User: The target is a DUF302 domain-containing protein from a Gammaproteobacteria bacterium.

Target sequence: MLVAACLSACAPARGHVQTPIIHAETRTKTFENVVFDLEFAITQRNFRITGRNDIGRGIRARGVKDFPQAMIIHFCNLTLAQEALELDPLFITHMPCRVAVYDHGERVTVTTTSLPEDSDEPRVNAFSRKLNIMLRRILNFAVQ

Starting minibinder sequence: VDRPFTKEELERNGKVAHNLIKDILGLKDTRRLDKKVREFVSSGPKTEAELAEFGRKTARELRS

In silico complex, binder last:
């Protein structure tokens, strides 16, 4: 009987690579309050908000009147952007930083993609780790 | 972090909240906002959460 050994060996067999997502949610805060706290946390940490895409409003304006509230907040810090691009120009595919807020009715979610931390270059990984920590703190503040 | 801001931190973050509210509401005349932020910041120590709550309430009040 090797059930324990099989369980230990089975986890890596699911090797499908998914885009890592930083996720936070609340069942008690309104969409409006989450968005305000998200934008406050972003700006408090020296990011500039560069755009707000109110996707839900756009869809409702096309006639889907009951479509949920959905918004993407775009933001940047050009000092961090310069650091990222000097380490690896492909960081540009992750720019600007974006955070999505979606009202599911019973809960509001705040999500973003994380930067990969598993490259062969330690300086790239360290930068990604630093930014991912900042993003997680921003998202957690928005929902708490 | 739930600890109160230092005095310098509160002044800096009060300006952050001020500017965010101004941007969200598109305010041209900031005199009411200026007064509310000044009174809040000067009334004692505040945490990050308390300042965010103040910001949410103030934005709602000034929108109407």
């Amino acid at each position: 009987m090797l059930v324990a050994a099989c369980l230990s060996a089975c986890a890596p067999a699911r090797g499908h690579v998914q885009t890592p997502i930083i996720h936070a949610e609340t069942r008690t805060k309104t969409f409006e309050n989450v968005v305000f706290d998200l934008e406050f946390a972003i700006t408090q940490r020296n990011f500039r908000i560069t755009g707000r895409n109110d996707i839900g409003r756009g869809i409702r304006a096309r006639g889907v009147k009951d479509f949920p509230q959905a918004m993407i907040i775009h933001f940047c810090n050009l000092t961090l952007a310069q650091e990222a691009l000097e380490l690896d120009p492909l960081f540009i595919t992750h720019m600007p930083c974006r955070v999505a807020v979606y009202d599911h009715g019973e809960r509001v979610t705040v999500t973003t993609t994380s930067l990969p931390e598993d490259s062969d270059e330690p300086r790239v990984n360290a930068f990604s780790r630093k930014l991912n920590i900042m993003l997680r703190r921003i998202l957690n503040f928005a929902v708490q | 972090v739930d600890r109160p801001f230092t005095k310098e931190e509160l002044e800096r973050n009060g300006k952050v909240a001020h500017n965010l509210i101004k941007d969200i509401l598109g305010l041209k005349d900031t005199r009411r906002l200026d007064k509310k932020v000044r009174e809040f910041v000067s009334s004692g120590p505040k945490t990050e959460a308390e300042l965010a709550e103040f910001g949410r309430k103030t934005a709602r009040e000034l929108r109407s």

Advisor: All structures and binding outcomes here come from computational prediction, not from measurement.

User: The binder's Asn13, in helix 1, hydrogen-bonds to the target's Gln44 and packs against it. What does N13L do?

Advisor: It is predicted to weaken binding greatly. Leu13 only grazes Gln44, and the binder's Glu48 loses a salt bridge to the target's Arg45. Leucine is close to asparagine in size but has no amide, so the missing hydrogen bond is a likely cause.

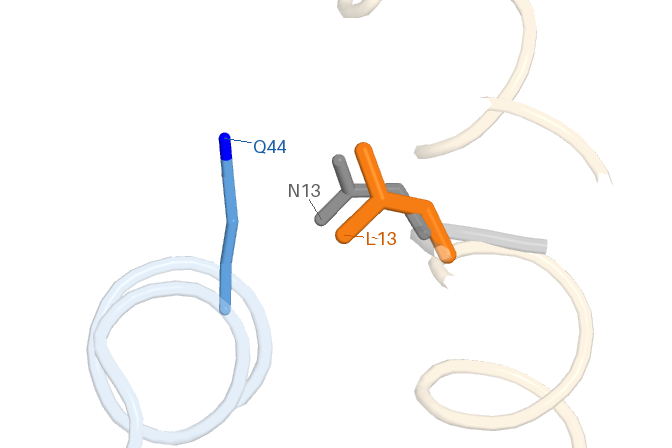
N13L beside the target's Gln44, with the old side chain in gray, the new one in orange and target residues in blue. In every panel, a dashed line is a polar contact in that particular model; only those that persist from model to model count as bonds in the text.

User: Ala17, also in binder helix 1, makes faint contact with the target's Phe40. How does A17W fare?

Advisor: This mutant is far inferior by the score. The prediction finds no reliable way to place it on the target, so there are no new contacts to interpret. Tryptophan may simply be too bulky for the space.

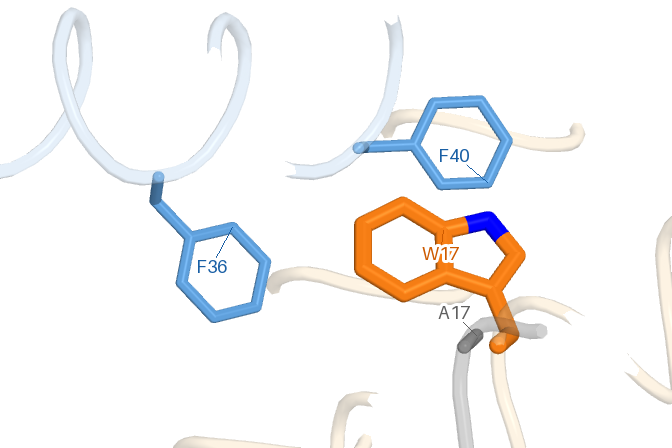
A17W with the target's Phe36 and Phe40.

User: What about F5T? Phe5 sits in a binder loop and brushes the target's Gln44.

Advisor: Predicted binding weakens. Thr5 keeps no consistent contact with the target, although the binder's Arg12 gains a hydrogen bond to the backbone of Gln44, and its Asn13 now packs against the target's Phe40. The contacts don't explain the loss; perhaps the large ring helps support the binder's own fold.

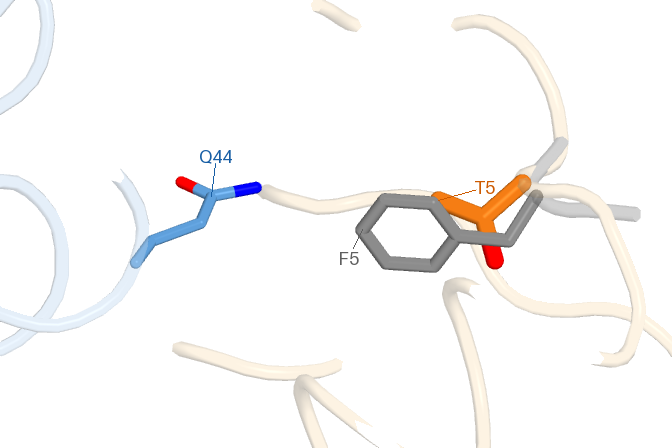
F5T near the target's Gln44.

User: Glu48, in binder helix 3, hydrogen-bonds to the target's Gln44, packs against Gln44 and Phe141, and forms a salt bridge with Arg45. What happens with E48A?

Advisor: The substitution is predicted to strengthen binding, and this mutant becomes the running best. Of those contacts, Ala48 keeps only the packing against Phe141. Burying a carboxylate beside an aromatic ring may cost more in lost hydration than its polar bonds repay. Alanine also suits a helix well.

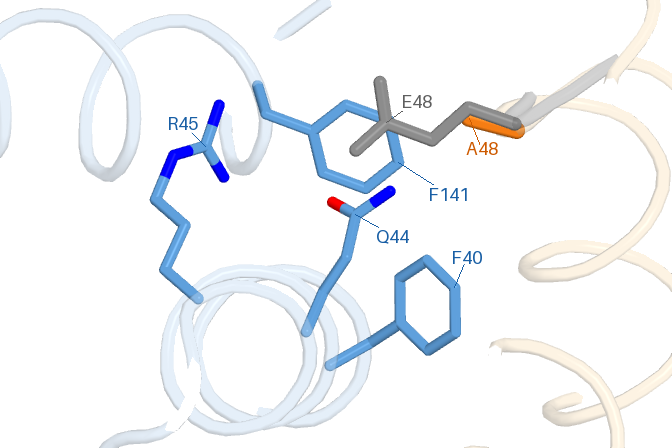
E48A among the target's Phe40, Gln44, Arg45 and Phe141.

User: With Ala48 in place, the binder's Asn13 still hydrogen-bonds to and packs against the target's Gln44. What does N13L do in this setting?

Advisor: Again, it is predicted to weaken binding sharply. Leu13 does pack against Gln44 this time, but the hydrogen bond is gone, and the binder's Val16 loses its own packing there. In both settings, a nonpolar side chain seems a poor replacement for the amide.

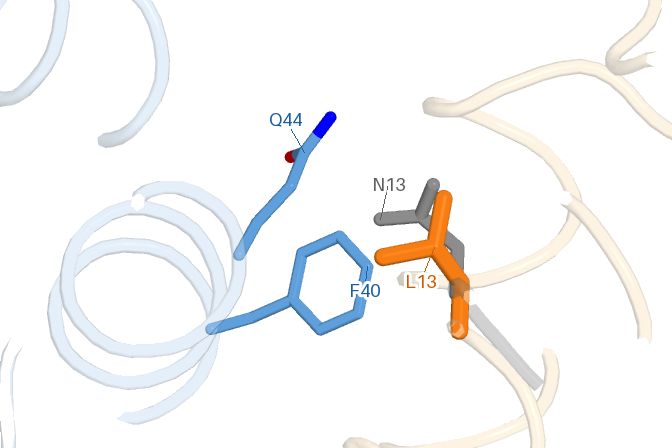
N13L with the target's Phe40 and Gln44.

User: Leu20, in binder helix 1, lies against Phe36, Glu39 and Phe40 on a target helix. How does L20D compare with the running best?

Advisor: By the score it is far inferior, and its placement on the target is uncertain. Aspartate would bring a negative charge next to Glu39 while removing a nonpolar partner for the two rings. Either could account for the result.

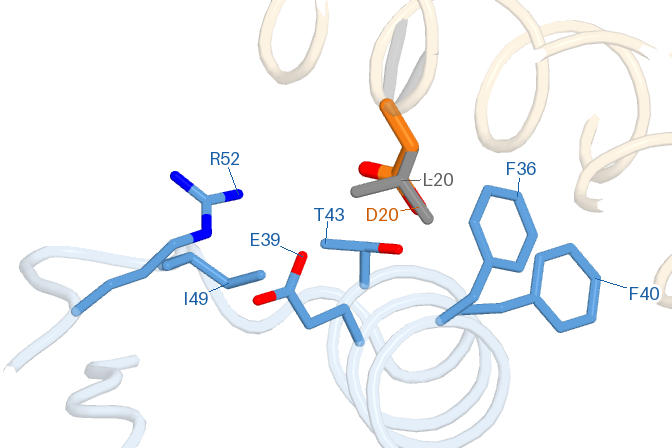
L20D, laid onto the earlier design's pose, with the target's Phe36, Glu39, Phe40, Thr43, Ile49 and Arg52.

User: And L20A, which shortens that same leucine lying against Phe36, Glu39 and Phe40?

Advisor: A large loss of binding is predicted, again without a trustworthy bound arrangement. Alanine is uncharged, so repulsion cannot be the whole explanation at this position. Leucine's nonpolar bulk itself appears to matter.

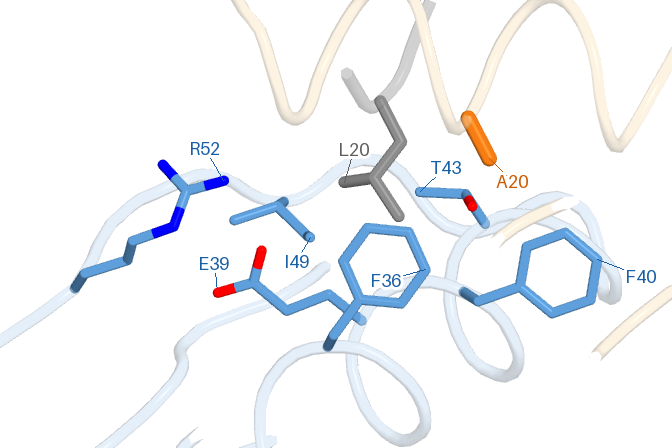
L20A with the target's Phe36, Glu39, Phe40, Thr43, Ile49 and Arg52.

User: In the running best, the binder's Ala17 still only skims the target's Phe40. What does A17W give with Ala48 present?

Advisor: The mutant is once more far inferior by the score. This time it can be placed on the target, but Trp17 makes only marginal contact with Phe36 and Phe40. That suggests the broad, rigid indole cannot settle against these rings.

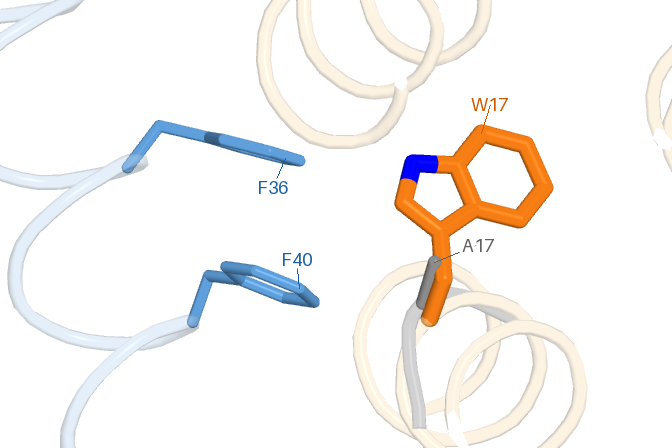
A17W next to the target's Phe36 and Phe40.

User: Val1, in the loop that starts the binder, lightly touches the target's Gln144. Does V1M change anything?

Advisor: Predicted binding is essentially unchanged, so Val1 stays. Met1 makes no lasting contact with the target. Chain ends are often mobile, and this one probably contributes little with either residue.

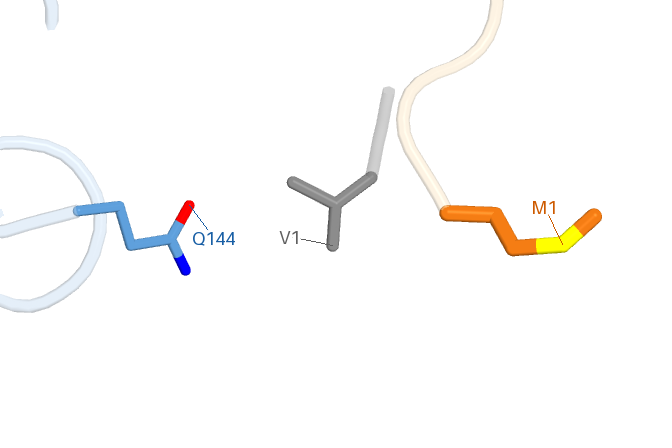
V1M near the target's Gln144.

User: Arg60, in binder helix 3, hydrogen-bonds to the target's Asn33. What is the effect of R60K?

Advisor: The mutant is about level with the running best by the score and is not carried forward. Lys60 keeps the positive charge but has no stable target contact. The hydrogen bond therefore looks dispensable, perhaps because water can satisfy the same groups.

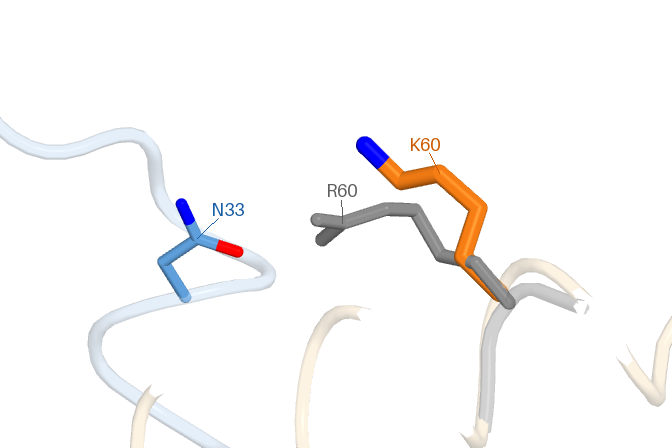
R60K with the target's Asn33.

User: Back at the binder's Leu20, against the target's Phe36, Glu39 and Phe40, what does L20K do?

Advisor: It is predicted to weaken binding severely. Lys20 packs against Phe36 and forms a salt bridge with Glu39, but it loses the packing on Phe40 and sits near the like charge of the target's Arg52. Elsewhere, the binder's Asp23 loses its salt bridge to Arg52. At the target's Gln44, the Asn13 hydrogen bond and Val16 packing disappear, while the binder's Phe5 gains packing.

Taken with aspartate and alanine, this suggests that position 20 needs a sizeable nonpolar side chain, and that one new salt bridge does not make up for it.

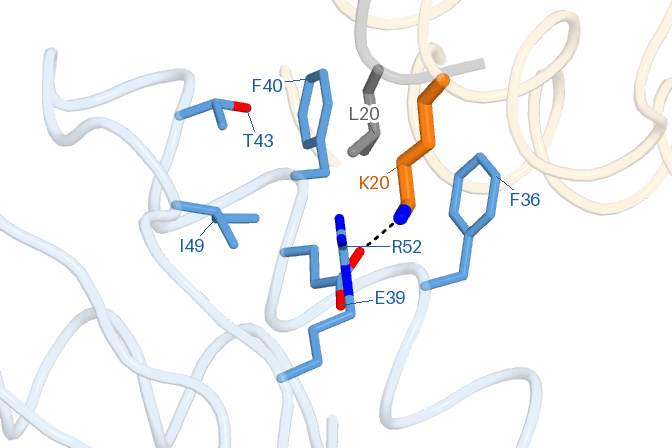
L20K with the target's Phe36, Glu39, Phe40, Thr43, Ile49 and Arg52.

User: Ala49, in binder helix 3, has only slight contact with the target's Phe141. How does A49R turn out?

Advisor: It is superior by the score and joins Ala48 in the running best. Arg49 forms a salt bridge with the target's Asp37, hydrogen-bonds to the backbone of Phe141 and Gln144, and packs against both. Its length and multiple hydrogen-bond donors let it link a target helix to the target's C-terminal end. These gains apparently outweigh the nearby positive charge of the target's Lys29.

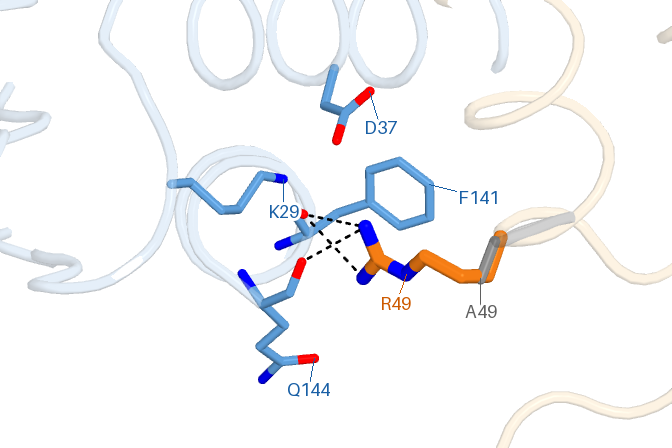
A49R among the target's Lys29, Asp37, Phe141 and Gln144.

User: The binder's loop residue Phe5 still just brushes the target's Gln44. What comes of F5W?

Advisor: There is no appreciable change in predicted binding, and Phe5 is retained. Trp5 only grazes the target's Phe40 and Gln44. Set beside the threonine result, this hints that a large ring is useful here for something other than direct target contact.

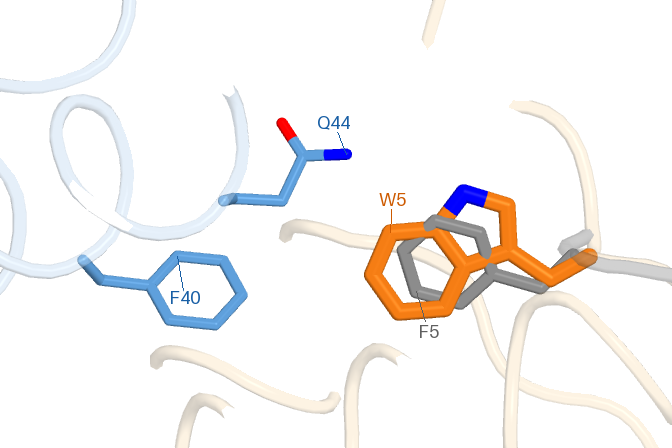
F5W with the target's Phe40 and Gln44.

User: What about A17L, at the binder alanine that skims the target's Phe40?

Advisor: This substitution is predicted to strengthen binding, so the running best now carries Leu17, Ala48 and Arg49. Leu17 packs against both Phe36 and Phe40, the rings that the binder's Leu20 also contacts one helical turn away. The likely explanation is fit: alanine leaves a gap, tryptophan is too large, and leucine fills the space.

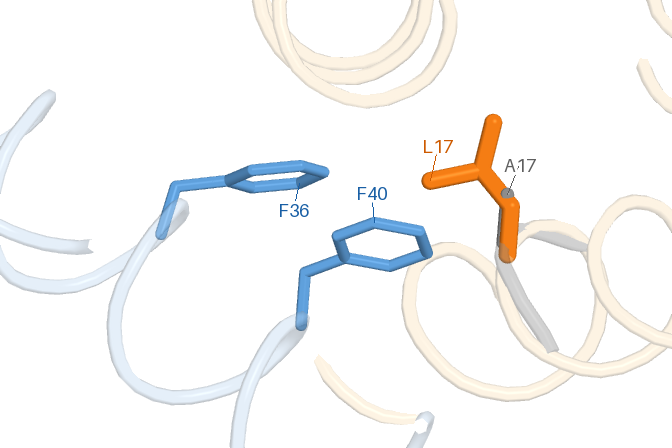
A17L beside the target's Phe36 and Phe40.

User: Ala52, in binder helix 3, packs against the target's Phe40 and Phe141. What does A52G do?

Advisor: The mutant is inferior by the score. Gly52 makes only glancing contact with the target's Phe36, Asp37 and Phe40. The binder's Asn13 regains a hydrogen bond and packing with the target's Gln44, which had dropped out in the running best, but this does not compensate. Removing the methyl group probably leaves a hollow by the two rings, and glycine may also loosen the helix.

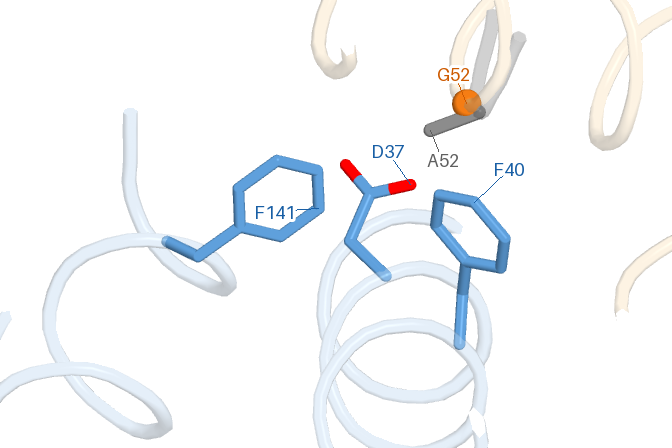
A52G with the target's Asp37, Phe40 and Phe141.

User: And F5Y, adding a hydroxyl to the binder ring that brushes the target's Gln44?

Advisor: Predicted binding stays about the same, and the substitution is not kept. Tyr5 hydrogen-bonds to Gln44, and the binder's Val16 packs against Gln44 again, with no clear benefit. All three aromatic residues perform alike here while threonine does worse, so the ring seems to matter more than the extra bond.

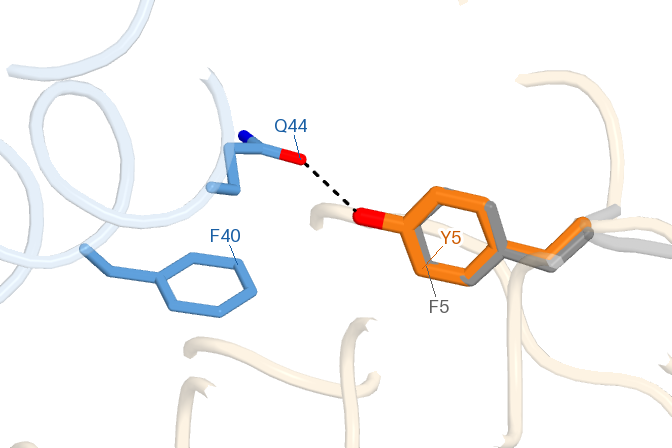
F5Y with the target's Phe40 and Gln44.

User: Which design is best overall?

Advisor: It is the one carrying A17L, E48A and A49R. It is far superior to the starting design by the score, and its interface is predicted with confidence.

Its sequence is: VDRPFTKEELERNGKVLHNLIKDILGLKDTRRLDKKVREFVSSGPKTARELAEFGRKTARELRS

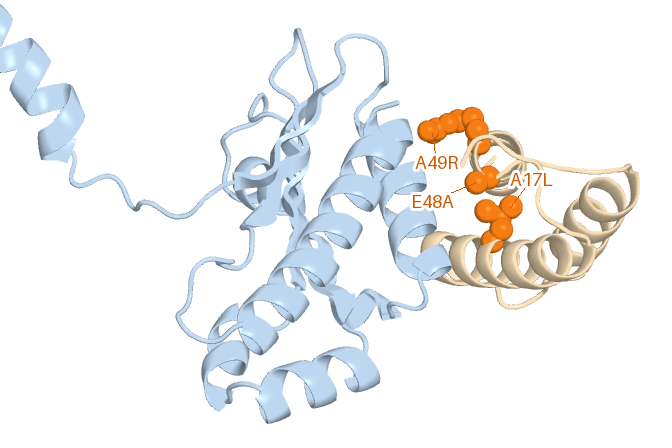
The final complex, with the target in pale blue, the binder in pale orange and the side chains that differ from the start as orange spheres.

User: What does this target want from a binder?

Advisor: The predictions favor close nonpolar packing on the target's Phe36, Phe40 and Phe141. From binder helix 1, that means leucine at positions 17 and 20, accompanied by Val16, Ile21 and Ile24. From helix 3, it means alanine at 48 and 52, alongside Leu51.

Around that core, they favor arginine at binder position 49, reaching the target's Asp37 and C-terminal backbone. The binder's Asp23, Arg56 and Arg63 form salt bridges with the target's Arg52, Asp37 and Glu32, respectively, though none is tested by substitution. Asparagine is preferred over leucine at binder position 13, even though its bond to Gln44 is not a steady feature of the final design. Position 5 does best with an aromatic ring, while positions 1 and 60 tolerate the conservative changes tried.

The predictions argue against charge or a short side chain at position 20, tryptophan at 17, glutamate at 48 and glycine at 52. A new hydrogen bond or salt bridge does not by itself promise stronger predicted binding, especially if it costs packing on the target's phenylalanines.